The starting design is a 64-residue minibinder against a Transposase IS111A/IS1328/IS1533 N-terminal domain-containing protein from Bacillota, possibly just one domain of it.

Starting design: PTIVIITRRPRAIERMFRAVGWVPIEAQRAPSRLRRLYREAFGLPPGPDDEDIMAIVFEPESPQ

Target: MKYTQNEKILQVTERTLVVGVDIAKERHVGRAFDFRGVELGKRIEFENRKEGMEKFLDWANKIMKANGKDNMETCQEFCVSIS

The two are predicted to dock like this:
Amino acid sequence: MKYTQNEKILQVTERTLVVGVDIAKERHVGRAFDFRGVELGKRIEFENRKEGMEKFLDWANKIMKANGKDNMETCQEFCVSIS
Amino acid sequence: PTIVIITRRPRAIERMFRAVGWVPIEAQRAPSRLRRLYREAFGLPPGPDDEDIMAIVFEPESPQ
């Protein structure tokens, strides 16, 4: 079995949205940042269930659109070559 | 599209994202700069568990 994670390099570029997620018992918190560490948008609170995750993904997508992020284009090529 | 998630709970985060059709494609320990950012964002002191802060790349299981 070949483990590929040792060969991967996480690439965070000016087009990447970085999201920190803090897991709590019922309400989780997400905060989004650019590559310099500047917070983008407002923090999100979401619940550990489908509707909460959909809320989170919608929030993240809106921030990406508002800030011109398209994240991980180079990682796409990287990931495809590994498969 | 893909999302990079920084978290101390990678197994819980993976379960949550899989439940809505997103799969992890890469996982590694977050670089030190991103670990510091995470600590500051959530009010965490520096400590030995800083090494457990992970960066996980997710992508949708199928296009929307």

All structures and binding outcomes here are computed rather than measured.

The binder's first strand pairs with a target strand through backbone hydrogen bonds to target Val19 and Val21. Its first helix lays Met16, Phe17 and Val20 on a hydrophobic patch around target Met53, while its second sets Tyr38 and Phe42 against the target's sheet. Each step mutates the template, meaning the best design so far.

Problem 1. Is there any binding benefit from Ile25Val with Leu37Phe? Binder Ile25, in the second strand, has no lasting target contact; Leu37, in the second helix, rests on target Phe33 and Gly37.

Solution. No predicted benefit, no harm, so the template stays. Phe37 trades target Phe33 for Arg36, the binder shifts, and its Glu14 hydrogen-bonds to target Tyr3. Gains and losses may cancel.

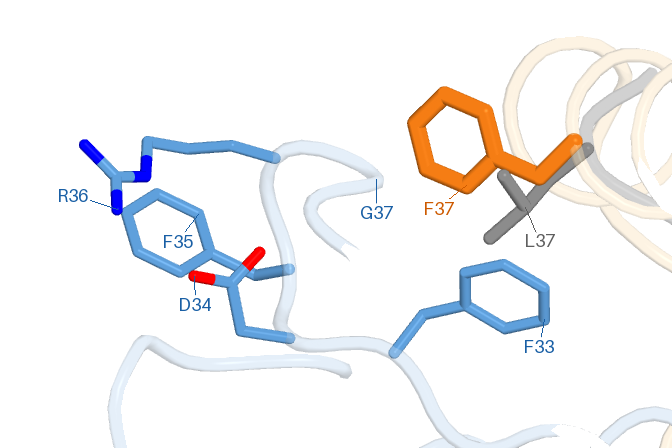
Leu37Phe, with the old side chain gray, the new one orange, and target Phe33 through Gly37 blue. Throughout, dashed lines are the polar contacts of just the one model drawn; the text counts only contacts that most of the models share.

Problem 2. Do Thr7Val and Glu26Arg push affinity up or down? Binder Thr7, in the first strand, grazes target Val21; Glu26, in the second, lies against target Lys8.

Solution. Up, by prediction, and both enter the template. Val7 settles against target Val21, Arg26 only brushes target Leu10, and binder Met16 loses target Ile23. Replacing a hydroxyl with a methyl plausibly suits the nonpolar neighbor, though neither mutation is tested alone.

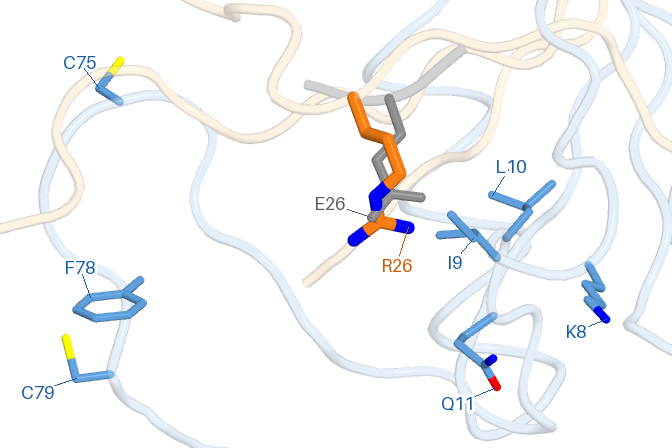
Glu26Arg near target Lys8, Leu10 and Cys75.

Problem 3. With Arg9Asp and Asp52Gly, would the binder hold on more firmly? Both sit in binder loops, Arg9 against target Ile23 and Asp52 without a regular partner.

Solution. No, about as firmly as before in the model, and neither is kept. Asp9 still meets target Ile23, suggesting that this contact needs no positive charge. Binder Ile13 gains target Val21, while binder Met16 loses target Phe46.

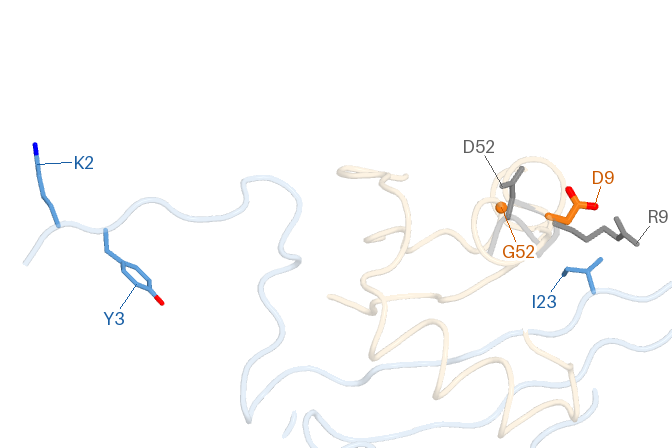
Arg9Asp and Asp52Gly with target Lys2, Tyr3 and Ile23.

Problem 4. What verdict describes the effect of Arg35Lys with Phe42Gly? In the binder's second helix, Arg35 makes no stable contact, while Phe42 covers target Gly20, Val21, Asp22, Val29 and Arg31.

Solution. Decline, predicted to be large. Gly42 scarcely reaches target Arg31, binder Ala41 loses its hydrogen bond to that residue, and the binder moves. Removing the ring probably uncovers the sheet, and glycine may also loosen the helix.

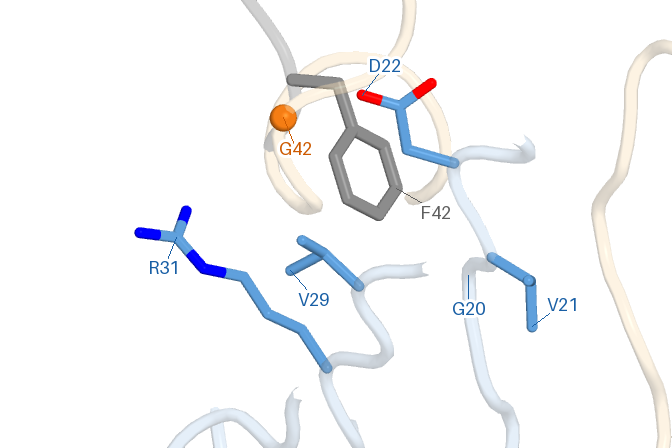
Phe42Gly with target Gly20, Val21, Asp22, Val29 and Arg31.

Problem 5. How does Phe17Trp with Ala30Tyr compare with the template? Binder Phe17, in the first helix, presses on target Met53 and Phe56; loop residue Ala30 has no consistent contact.

Solution. It probably underperforms, by a wide computed margin. The binder cannot be placed reliably, so contacts offer no explanation. Either larger side chain might be hard to accommodate.

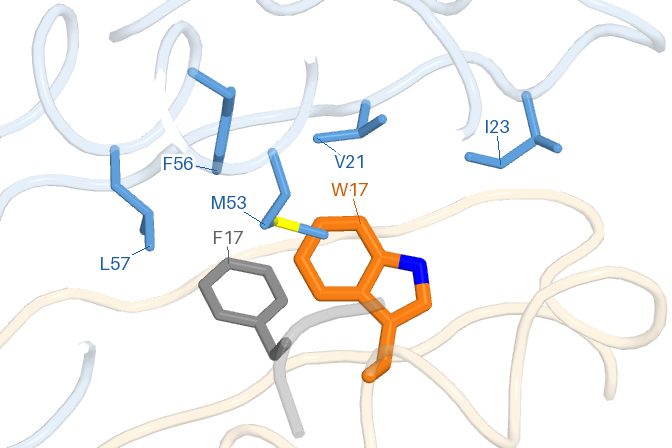
Phe17Trp with target Met53, Phe56 and Leu57.

Problem 6. Does binding benefit from Ile5Leu with Val57Ile? Binder Ile5, in the first strand, nestles among target Val19, Val21 and Phe56; Val57, in the third, skims target Leu10.

Solution. No, the pair is a predicted liability. Ile57 changes little, but Leu5 loses target Phe56. As the binder shifts, its Arg9 leaves target Ile23 and its Met16 exchanges target His28 and Phe46 for Arg49. Isoleucine's branching near the backbone may fit this strand better.

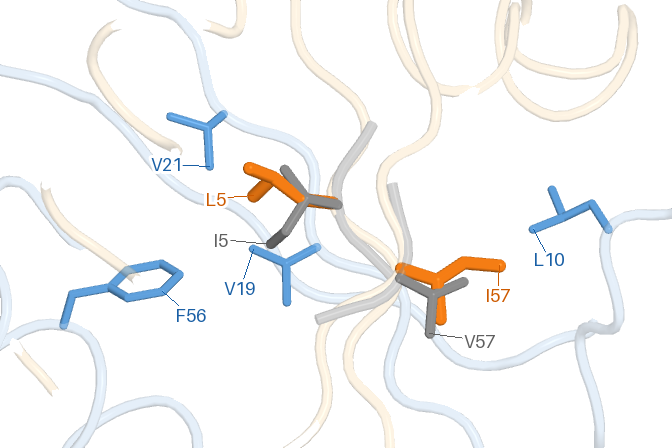
Ile5Leu and Val57Ile with target Leu10, Val19, Val21 and Phe56.

Problem 7. Which way do Pro31His and Pro60Tyr move affinity? Binder Pro31, in a loop, leans on target Leu10; Pro60, in the third strand, has no settled partner.

Solution. Down, and steeply, in the prediction. His31 loses the contact, and Tyr60 merely grazes target Asn61 and Met64. In the displaced binder, Ile5 loses target Val19 and Met16 loses target Phe46. One or both prolines may help hold the binder's shape.

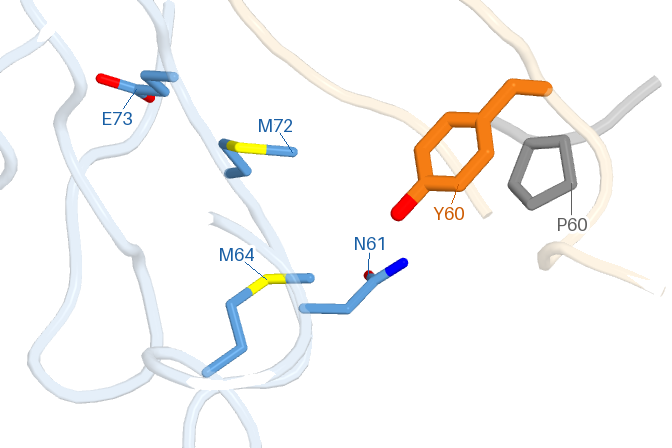
Pro60Tyr near target Asn61 and Met64.

Problem 8. Would Trp22Phe and Pro60Arg give a firmer hold? Binder Trp22, in the second strand, touches target Leu57, while binder Pro60 makes no lasting contact.

Solution. No, the modelled hold is about the same, and the template stands. Phe22 retains target Leu57, Arg60 finds no partner, and binder Thr2 gains a backbone hydrogen bond with target Leu17. A smaller ring seems sufficient, and proline at 60 appears dispensable.

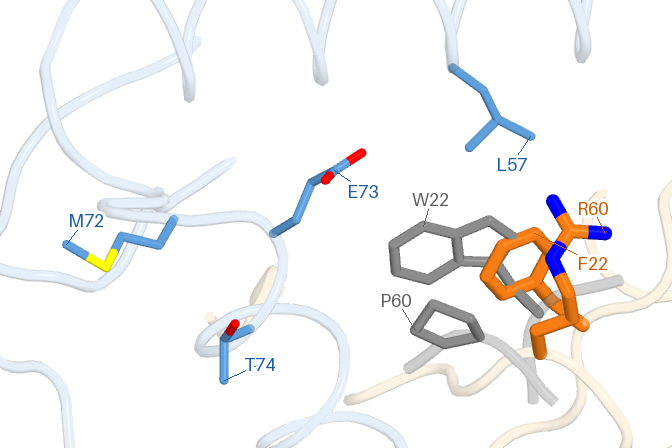
Trp22Phe and Pro60Arg with target Leu57 and Met72 through Thr74.

Problem 9. What follows from Val4Pro with Val20Ala? Binder Val4 pairs its backbone with target Val19; Val20, in the first helix, meets target Lys50 and Met53.

Solution. Decline, as computed. The binder shifts, Pro4 makes only glancing contacts, and Ala20 keeps just target Met53. Proline lacks an amide hydrogen, which likely explains the lost strand pairing, but the smaller alanine may also contribute to the decline.

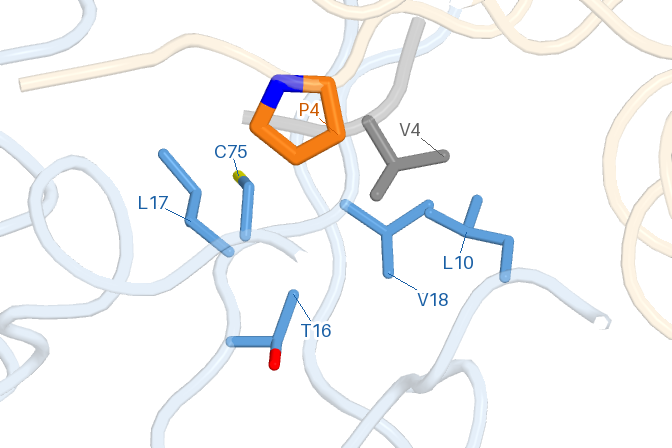
Val4Pro near target Thr16, Leu17 and Cys75.

Problem 10. How does Ile5Leu with Arg26Ala measure against the template? Binder Ile5 contacts target Val19, Val21 and Phe56; binder Arg26 lightly touches target Leu10.

Solution. It is predicted to underperform. In a shifted pose, binder Ala26 makes only faint contacts and Gln28 gains target Ile9. As in step 6, Leu5 misses target Phe56, Arg9 loses target Ile23 and Met16 loses target Phe46. The repetition casts suspicion on the shared leucine.

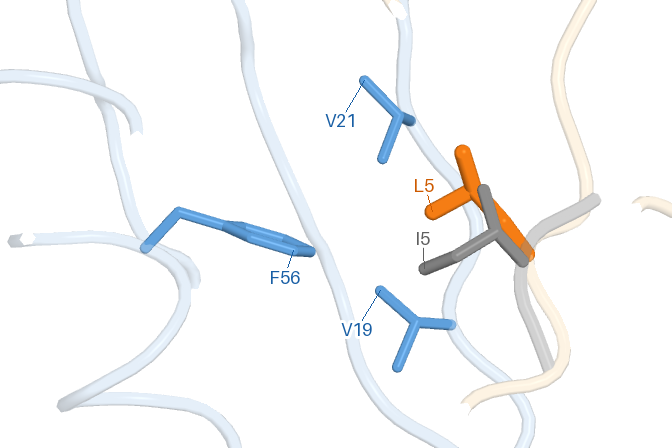
Ile5Leu with target Val19, Val21 and Phe56.

Problem 11. Is anything gained from Val4Leu with Ala12Arg? Binder Val4 bonds to target Val19 through its backbone; Ala12, in the first helix, just reaches target Ile23.

Solution. Yes, a large predicted benefit, and this becomes the template. Leu4 keeps the pairing and reaches target Leu10. Arg12 lies along target Ile23 and hydrogen-bonds to the backbone of target Ala24. Binder Thr2 bonds to target Asn71, Ile3 gains target Phe56, and Met16 regains target Ile23 while losing Asn48. Longer side chains may seat the binder better, though this step cannot divide the credit.

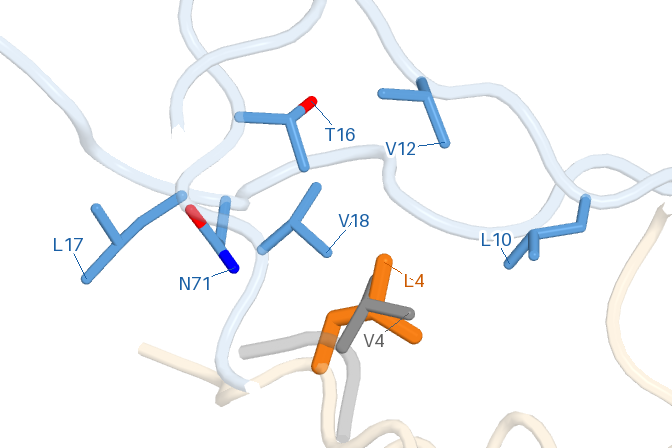
Val4Leu near target Leu10, Val18 and Asn71.

Problem 12. Do Val20Gln and Gln28Trp raise or lower affinity? Binder Val20 sits against target Lys50 and Met53; Gln28, in the second strand, against target Leu10.

Solution. They lower predicted affinity sharply. Gln20 retains only target Met53, while Trp28 still meets target Leu10. These modest contact changes hardly explain the drop, although a polar amide may suit the hydrophobic patch poorly.

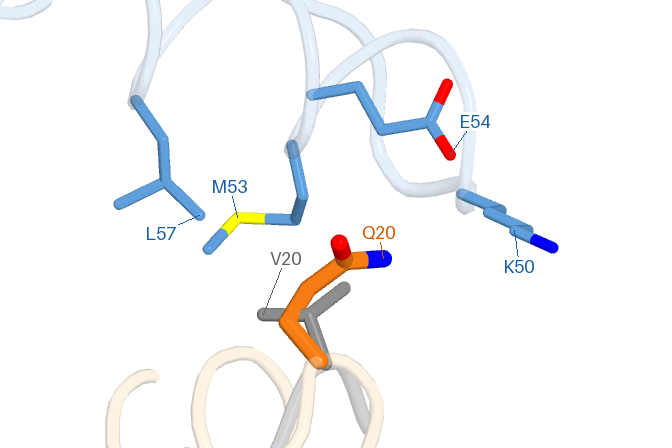
Val20Gln with target Lys50, Met53, Glu54 and Leu57.

Problem 13. Would the binder grip more tightly with Thr2Gln and Ile5Phe? Its loop residue Thr2 hydrogen-bonds to the backbone of target Asn71; Ile5 fits among target Val19, Val21 and Phe56.

Solution. No, a far looser grip is expected. Gln2 loses the bond. Phe5 keeps the same neighbors, but the binder moves and its Ile3 leaves target Phe56. New contacts from binder Arg12 and Ile13 do not compensate. The bulky ring may be displacing the strand.

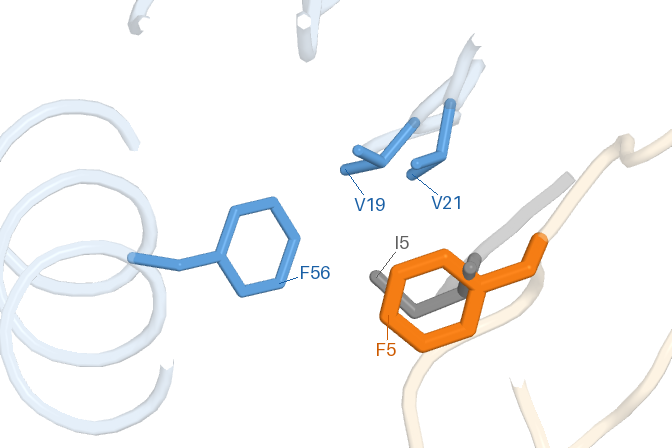
Ile5Phe with target Val19, Val21 and Phe56.

Problem 14. Which word sums up Arg9Met with Arg33Leu? Binder Arg9 rests on target Ile23; Arg33, in the second helix, hydrogen-bonds to the backbone of target Phe35.

Solution. Decline, a severe one in the model. Met9 keeps its contact, but Leu33 has none. Binder Thr2 loses its bond, and binder Ile3 leaves target Val19 and Phe56. Since position 9 tolerates aspartate in step 3, losing the hydrogen-bond donor at 33 is the likelier cause.

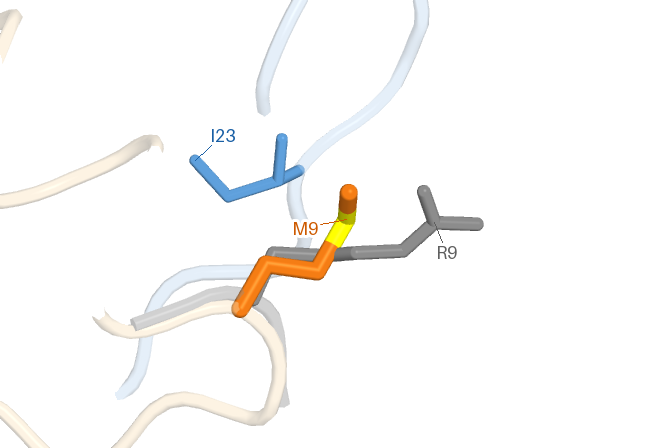
Arg9Met beside target Ile23.

Problem 15. How does Leu4His with Arg33Tyr fare against the template? Binder Leu4 touches target Leu10 and pairs with target Val19; binder Arg33 bonds to target Phe35.

Solution. It is predicted to underperform badly. The binder shifts, with His4 pairing instead with target Phe78 and Val80, and Tyr33 lying on target Val12. Binder Thr2, Ile3 and Arg9 lose earlier contacts. Altering two anchors together probably unsettles the original arrangement.

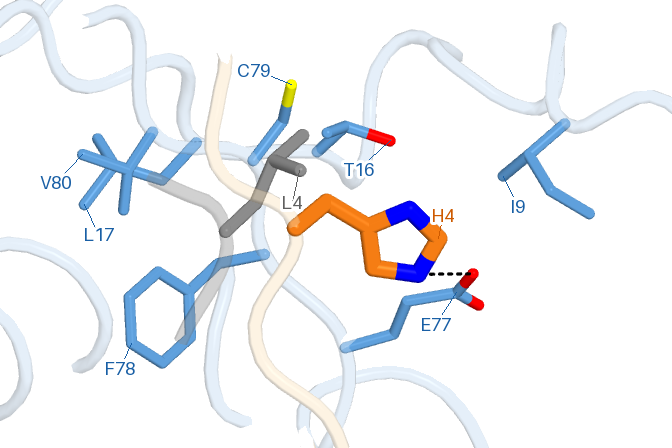
Leu4His with target Glu77 through Val80.

Problem 16. Do Arg12Ala and Pro48Ala bring any binding benefit? Binder Arg12 engages target Ile23 and Ala24; Pro48, in a loop, has no persistent contact.

Solution. Neither benefit nor harm is predicted, and the template is unchanged. Ala12 loses the hydrogen bond and only skims target Ile23, while binder Met16 recovers target Asn48. This suggests that Leu4 supplies most of the gain in step 11, provided Pro48Ala is not masking a loss.

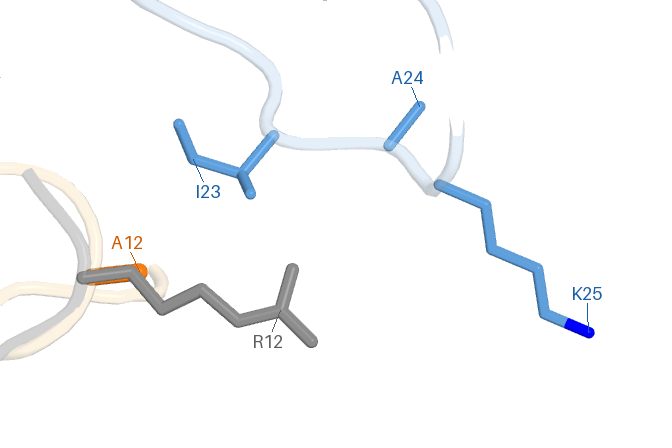
Arg12Ala with target Ile23, Ala24 and Lys25.

Problem 17. Does affinity go up or down with Val7His and Ala41Trp? Binder Val7 contacts target Val21; Ala41, in the second helix, lies against target Arg31 and Phe33, its backbone bonded to the former.

Solution. Far down, by computation. His7 still meets target Val21, and Trp41 keeps the bond and target Phe33 but no longer nestles against target Arg31. The binder shifts, and its Thr2 and Ile3 lose contacts. Crowding at 41, polarity at 7, or both may be responsible.

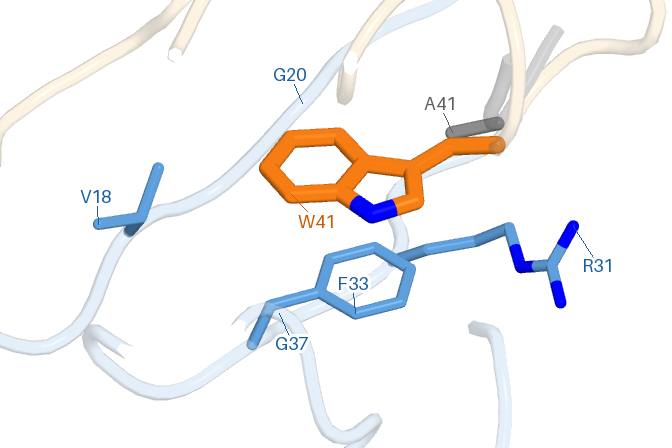
Ala41Trp near target Arg31 and Phe33.

The best design is the template from step 11, carrying Val4Leu, Thr7Val, Ala12Arg and Glu26Arg. It is predicted to bind far better than the start, with a confidently modelled interface.

Final design: PTILIIVRRPRRIERMFRAVGWVPIRAQRAPSRLRRLYREAFGLPPGPDDEDIMAIVFEPESPQ

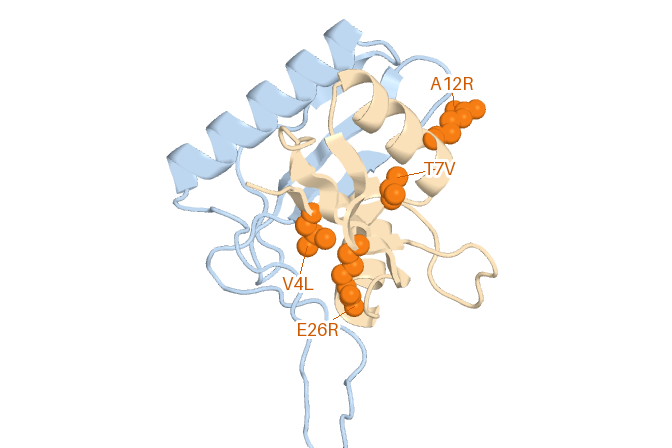
The whole final complex, with the target pale blue, the binder pale orange, and side chains that differ from the start as orange spheres.

Against this target, the predictions favor a binder strand whose backbone at positions 4 and 6 pairs with target Val19 and Val21. Its side chains do best when aliphatic: leucine at 4 reaching target Leu10, isoleucine at 5 reaching target Phe56, and valine at 7 against target Val21.

Around that strand, they favor hydrophobic Met16, Phe17 and Val20 on the binder's first helix, facing target Met53. On the second helix, they favor Arg33 as a hydrogen-bond donor, a small Ala41, and the ring of Phe42 across the target's sheet, beside the unvaried Tyr38. Binder positions 9, 12 and 22 appear more forgiving.

Because the mutations come in pairs, individual blame remains an inference. Still, the predictions argue against proline or histidine in the pairing strand, leucine or phenylalanine at 5, tryptophan at 17 or 41, a smaller or polar residue at 20, and giving up binder Pro31, Arg33 or Phe42.